# Mutating a nanobody against ThiS

Our target was the thiamine biosynthesis protein ThiS from Capnocytophaga.

Target sequence: MEITINNQSVHFEKQPLLEELVLSFTSGKINGIAVALNGKVIAKEQWTATLVNTSDNVLIITATQGG

Starting nanobody, numbered sequentially along the chain: QVQLQESGGGLVQAGGSLRLSCAASGSNLSFFPMGWYRQAPGKEREFVAGIARDGAAEYADSVKGRFTISRDNAKNTVYLQMNSLKPEDTAVYYCAVLRLSYRGGRYIPRDDPYYWGQGTQVTVSS

The two are predicted to dock like this:
């Protein structure tokens, strides 16, 4: 399945939970992170219960955005 | 289909060095944390080293200071530099594409990774 994460397509052999995407992207540094799935903000408490499907769009934003 | 192919194993005398490679094909793995595991005969597979997307590395206590994990995302490849090898390092070494979970206030690899490699034998003679 293909999932878009911060505008990049990523291939997954197994359906991921939102939590594992966020942990992979942030290398475990989740403080100050906001996450949107298909334009809807998902609270941190719900990441472990949110499955991500093929063609979903995940946006991961840090409080200190920049290079 | 994603495939992981380890190479660089072999027979080496104690105190020697080997460099393992894990080349991925079929998909770009730069998003994923990667890891090395090993399994000695009659023992369970154990974590050796892991490397995060941002390059941060973790090591099992038994290999700290002797082994170095690195990655080259342009080549879709992960490496394990093994120095000061000991007979107890003898095992089949596997690379894996990791899945992370949050547990007990920290993140850890799950026991069902996305992919395992085929393994490469490392034998360290005394």
């Amino acid at each position: 399945m293909e999932i878009t994460i911060n505008n990049q397509s990523v291939h997954f052999e197994k359906q991921p939970l939102l939590e594992e995407l966020v942990l992979s992207f942030t290398s475990g540094k989740i403080n100050g992170i906001a996450v949107a799935l298909n334009g809807k903000v998902i609270a941190k408490e719900q990441w472990t219960a949110t499955l991500v499907n093929t063609s979903d769009n995940v946006l991961i934003i840090t409080a200190t955005q920049g290079g | 289909q994603v495939q992981l192919q380890e190479s660089g194993g072999g027979l080496v005398q104690a105190g020697g060095s080997l460099r393992l490679s894990c080349a991925a094909s079929g998909s770009n793995l730069s998003f994923f944390p990667m890891g090395w595991y090993r399994q000695a005969p009659g023992k369970e597979r154990e974590f050796v080293a892991g490397i995060a997307r941002d390059g941060a590395a973790e090591y099992a206590d038994s290999v700290k200071g002797r082994f170095t994990i690195s990655r080259d995302n342009a080549k879709n490849t992960v490496y394990l530099q093994m120095n000061s090898l000991k007979p107890e390092d003898t095992a089949v070494y596997y690379c894996a594409v990791l899945r992370l979970s949050y547990r007990g206030g920290r993140y850890i690899p799950r026991d069902d990774p996305y992919y395992w490699g085929q393994g490469t034998q490392v034998t360290v003679s005394s």

Every structure and binding effect here was predicted from computer-generated interfaces, and none was measured.

## Y115W

Let's begin in the binder's CDR3 loop, where Y115, resting against target E13, became tryptophan. The predicted hold on the target was about the same. The larger ring also reached target H11 and F12, but to no evident benefit, so the starting sequence remained the working design.

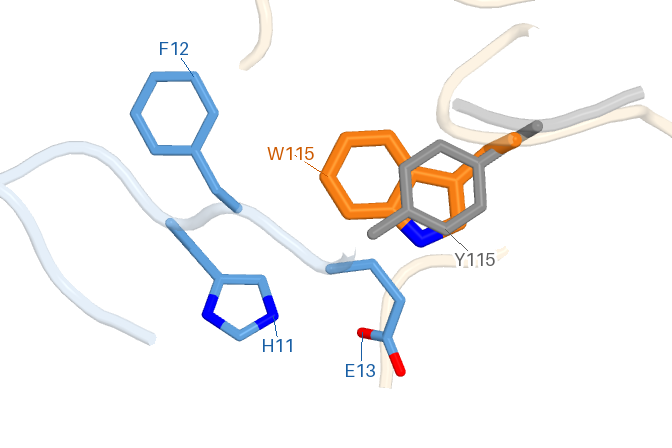
Y115W beside target H11, F12 and E13, with the old side chain gray, the new one orange and the target blue. Only one of the repeated predictions is pictured each time, with dashes for its possible hydrogen bonds; the text goes by what most predictions agree on, which may be fewer bonds.

## A52L and Y114Q

Next came a pair: A52L in CDR2, where alanine touched target S27, and Y114Q in CDR3, where tyrosine lay against target F12 and K14 and hydrogen-bonded to E20. The bottom line was improved predicted binding, and both mutations entered the working design.

L52 still met S27. Q114 kept the packing but traded the E20 bond for hydrogen bonds to the backbone of E13 and K14, while binder Y115 gained one to target H11. Glutamine's flexible amide may suit that exposed backbone, although either mutation could have supplied the gain.

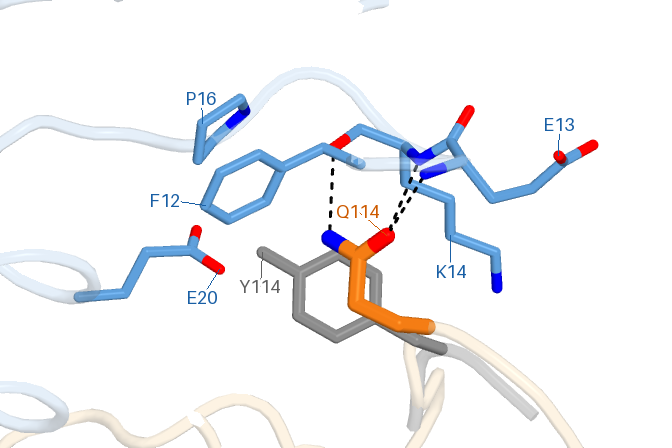
Y114Q among target F12, E13, K14 and E20.

## F32R and P113A

In CDR1, F32 leaned on target V10 and F12; in CDR3, the backbone of P113 hydrogen-bonded to target K14. The binder bearing F32R and P113A was predicted to engage far less tightly than the working design, and could not be placed reliably. Putting a charge against hydrophobic residues, or losing proline's stiffness, might explain that.

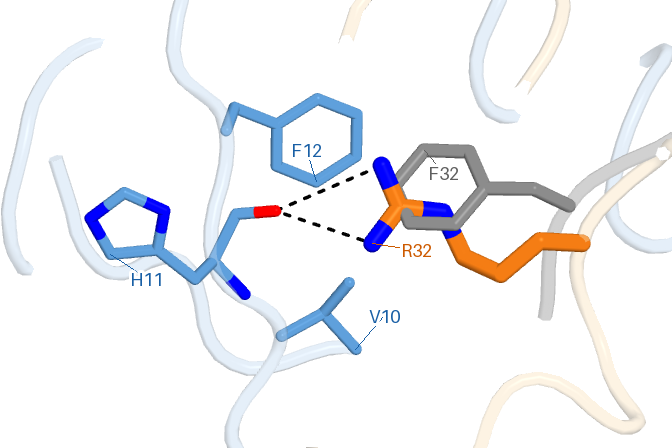
F32R near target V10, H11 and F12.

## I108V

I108V trimmed a CDR3 residue that had no lasting contact with the target. If it were made, binding would be expected to stay much the same. Valine made no stable contact either, and the working design kept isoleucine.

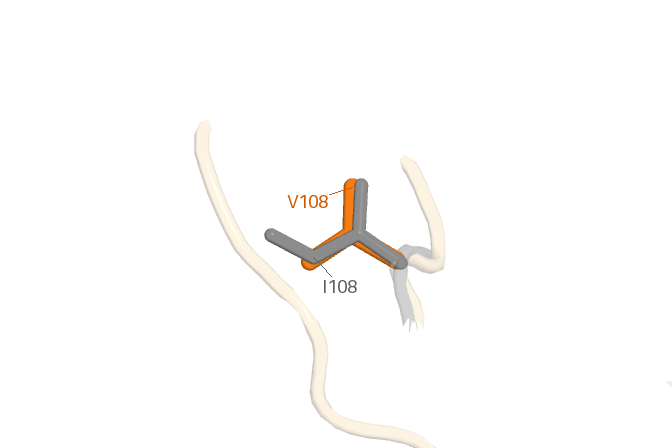
I108V, with no target residue near enough to draw.

## D112R

D112R reversed the charge of a CDR3 residue that only grazed target K14. With this mutation, predicted affinity fell steeply. No dependable binding arrangement emerged, plausibly because arginine and the target's lysine repelled each other.

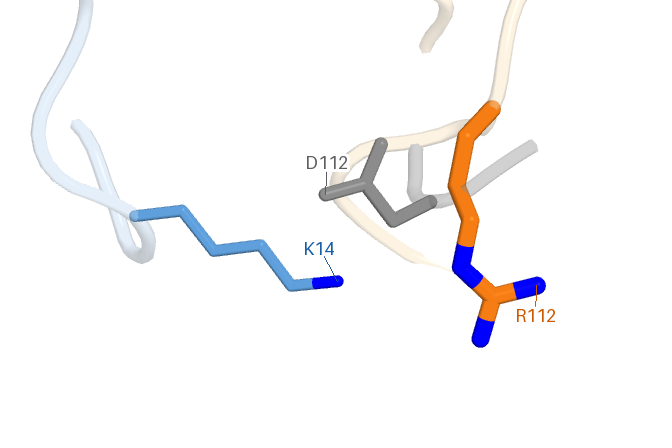
D112R near target K14, overlaid on the earlier design's pose.

## R99V and S101P

Also in CDR3, R99 formed a salt bridge with target E20, despite sitting near the positive K14, and S101 brushed target E19 and L23. The computed verdict on R99V with S101P was a large loss.

V99 had no stable contact, P101 pressed on target L23 and S24, and the binder shifted. Its L100 moved from target L23 to E20, and its P33 left target S24. The missing salt bridge, a proline-constrained loop, or both may have been responsible.

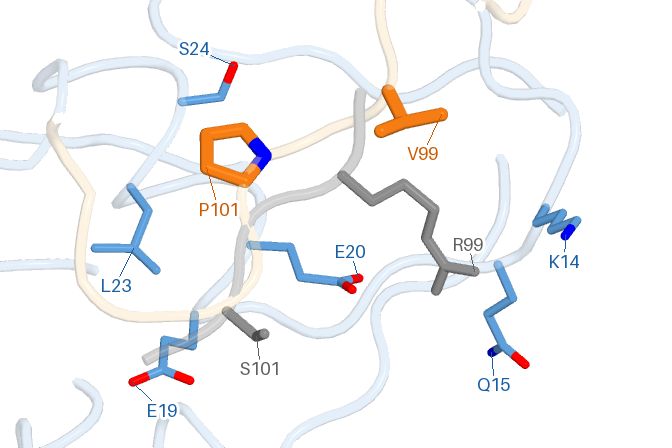
R99V and S101P with target K14, E19, E20, L23 and S24.

## R110L

The next change was R110L, at a CDR3 arginine that skimmed target L17. The modelled effect was a looser hold. Leucine just reached target E20, and binder D112 settled against target K14. Those contacts hardly explained the loss, though removing a positive charge near E20 may have mattered.

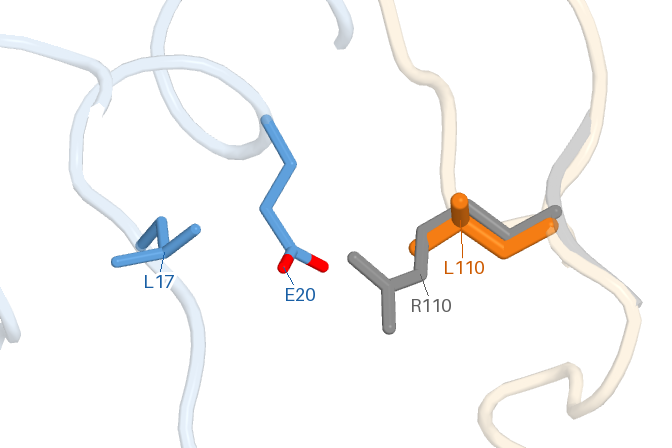
R110L near target L17 and E20.

## D54W and L100V

In CDR2, D54 nestled against target S27, hydrogen-bonded to it through the backbone and formed a salt bridge with K29. Binder L100 touched target L23. For D54W with L100V, the upshot was much poorer predicted binding, with no trustworthy pose. Tryptophan could not replace the salt bridge, and valine may have been too short for L23.

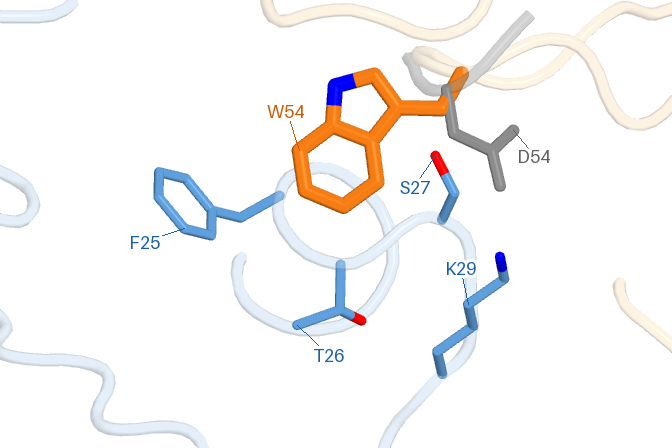
D54W beside target F25, S27 and K29.

## P113A and Q114F

Binder P113 and Q114 both hydrogen-bonded to target K14, and Q114 also engaged F12 and E13. Carrying P113A and Q114F, the binder was modelled as gripping far less tightly than the working design. Its position was uncertain. Phenylalanine lacked glutamine's hydrogen-bonding amide, but P113A had now appeared in two large losses and was also a suspect.

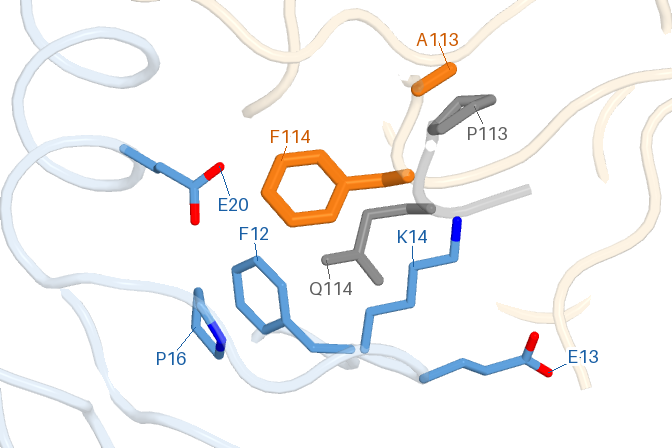
Q114F and P113A near target F12, E13 and K14.

## R53H and D54S

Back in CDR2, R53 lay along target F25 and hydrogen-bonded to its backbone and to S27, while D54 held target S27 and K29. If R53H and D54S were made, binding would be expected to suffer badly. No convincing complex resulted, perhaps because the shorter histidine and uncharged serine could not sustain that polar network.

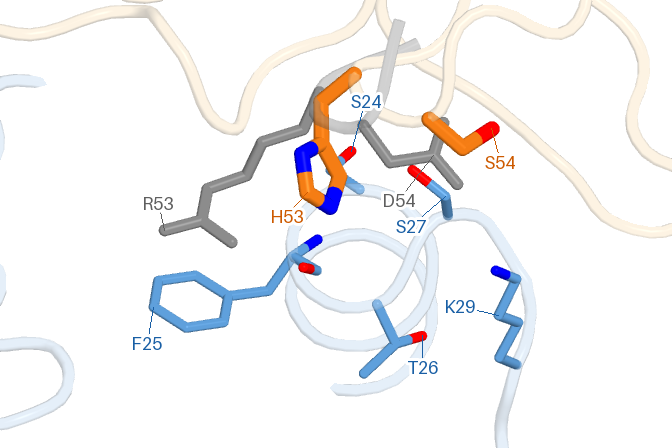
R53H and D54S with target F25, S27 and K29.

## L100F and R110S

This design altered binder L100, which rested on target L23, and binder R110, which grazed target L17. With L100F and R110S, computed affinity dropped sharply.

F100 still met L23, S110 made no lasting contact, and binder D112 even gained a salt bridge to target K14. So the contacts offered little explanation, although replacing R110 had already hurt once.

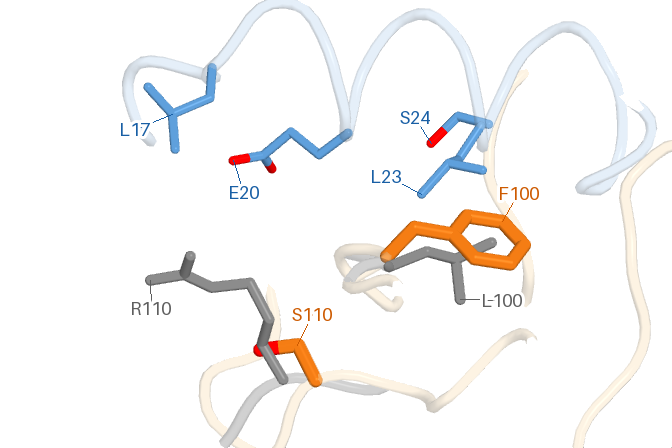
L100F and R110S near target L17, E20 and L23.

## D54L and D112E

D54L replaced the binder aspartate that held target S27 and K29, while D112E lengthened the one brushing target K14. The predicted verdict was a heavy loss, with no reliable placement. Since D112E preserved its charge, losing the K29 salt bridge seemed the likelier cause, but neither mutation was tried alone.

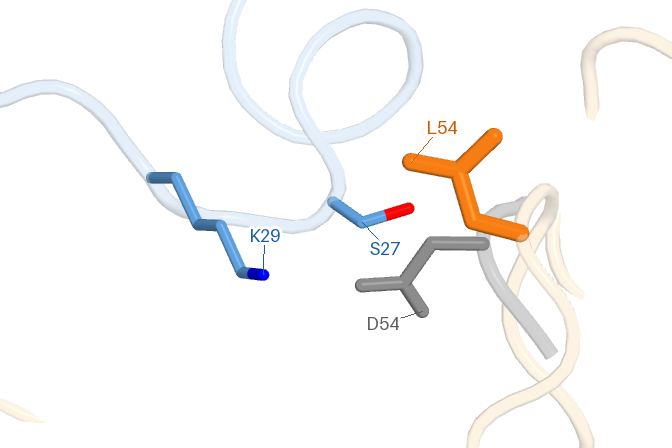
D54L beside target S27 and K29.

## F31L and L52E

In CDR1, F31 sat in a largely hydrophobic pocket of target I5, V10, F12, L21, S24 and F25; binder L52 touched target S27. The change was F31L with L52E, and the predicted hold was far looser. The pose was unresolved. Leucine may have underfilled the pocket, or glutamate may have been unwelcome near the binder's own D54.

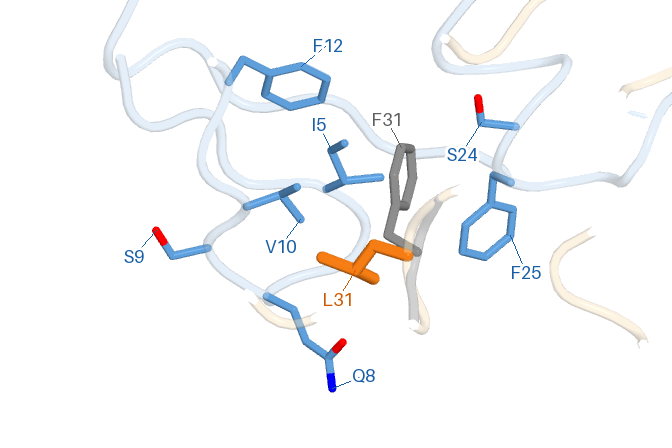
F31L overlaid on the earlier design's pose, near target I5, V10, F12 and F25.

## S101G and Y115W

Binder S101 lightly touched target E19 and L23, while binder Y115 met target E13 and hydrogen-bonded to H11. The bottom line on S101G with Y115W was better predicted binding, and both joined the working design.

G101 kept the same faint contacts, and W115 spread across target H11, F12 and E13. Remember that Y115W alone was neutral in the starting design. Glycine may have eased the loop into place, or tryptophan may have benefited from the other mutations.

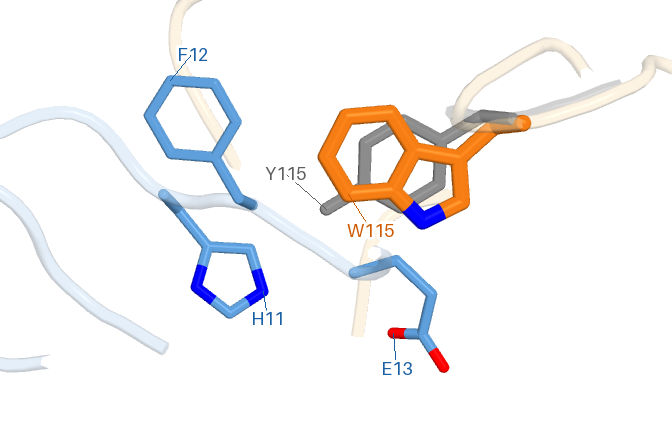
Y115W against target H11, F12 and E13.

## F32L and R110Y

Binder F32 still covered target V10 and F12, and binder R110 now lay against target E20. With F32L and R110Y, the binder was predicted to engage much more weakly than the working design. No credible pose was found; losing aromatic packing, a positive charge beside E20, or both could account for it.

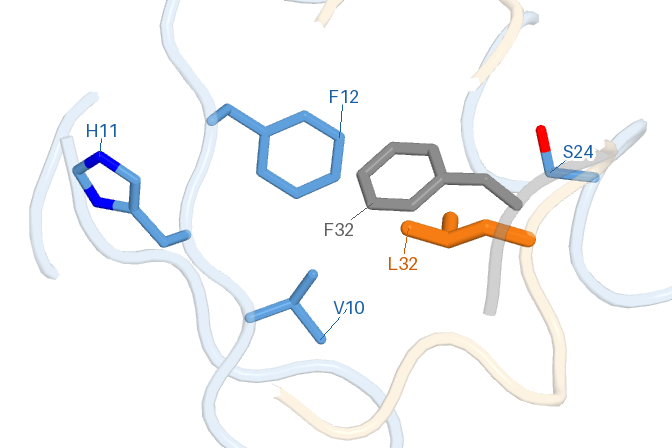
F32L near target V10, H11, F12 and S24.

## F31L and D54P

Here F31L, in the pocket around target F12 and F25, was paired with D54P, at the partner of target S27 and K29. Were both made, binding would be expected to be severely compromised. The binder could not be positioned with confidence. Besides any pocket space left empty, proline removed a charge and a backbone hydrogen-bond donor, which probably added to the cost.

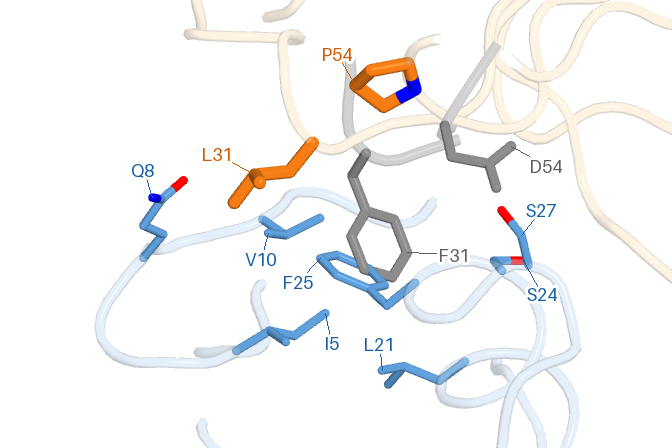
F31L and D54P with target I5, V10, L21, F25 and S27.

## L100Y

L100Y put tyrosine where the binder's leucine met target L23. Through this mutation, modelled affinity fell. Tyrosine kept the L23 contact, but binder R99 lost its packing against target E20. A bulky ring may have disturbed its neighbor, consistent with the poor showing of the design containing L100F.

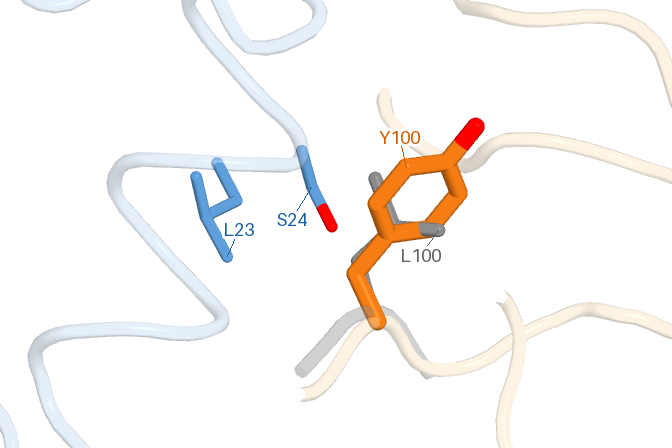
L100Y beside target L23 and S24.

## P109I

P109I replaced a CDR3 proline that had no persistent target contact. The computed verdict was a gain, and the mutation was kept.

Isoleucine made no persistent contact either. Yet binder Y102 now packed against target L23 and I30, binder Y107 released L23, and the backbone of binder D112 hydrogen-bonded to target K14. Removing proline's constraint probably let the loop rearrange.

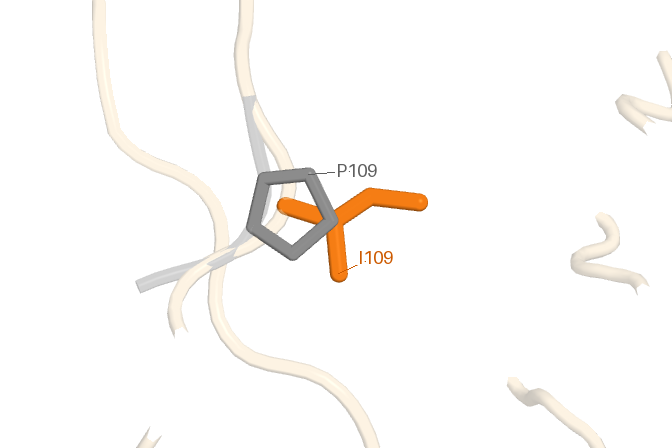
P109I, with no target residue close enough to show.

## A52L, S101G, P109I, Y114Q and Y115W together

The best design carried these five mutations. It was predicted to bind far better than the start, through a confidently modelled interface.

Final sequence: QVQLQESGGGLVQAGGSLRLSCAASGSNLSFFPMGWYRQAPGKEREFVAGILRDGAAEYADSVKGRFTISRDNAKNTVYLQMNSLKPEDTAVYYCAVLRLGYRGGRYIIRDDPQWWGQGTQVTVSS

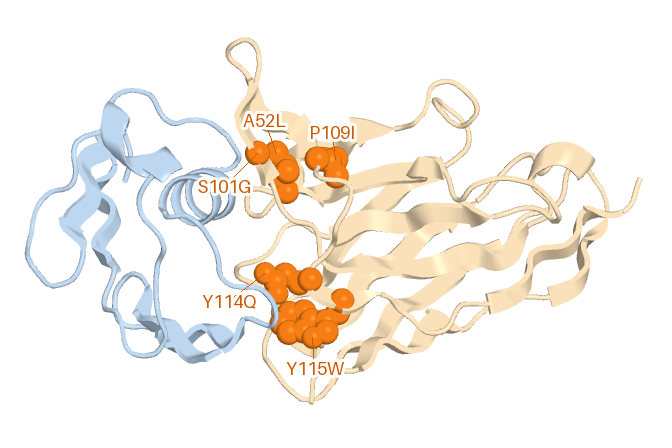
The final complex, with the target pale blue, the binder pale orange and the mutated side chains as orange spheres.

So what did ThiS want from a binder? The predictions favored aromatic F31 and F32 on the hydrophobic patch around target V10 and F12, and R53 and acidic D54 along target F25, S27 and K29. In CDR3, they favored positive R99 by target E20, leucine at 100 on target L23, and P113, a hydrogen-bonding Q114 and an aromatic residue at 115 along target H11 to K14. They also favored freeing the loop at binder position 109.

The predictions argued against arginine at binder position 112, tyrosine at 100 and giving up R110. Every design that replaced binder F31, F32, R53, D54, R99 or P113 also fared far worse, so those residues looked best left alone, though each was only ever changed as part of a pair.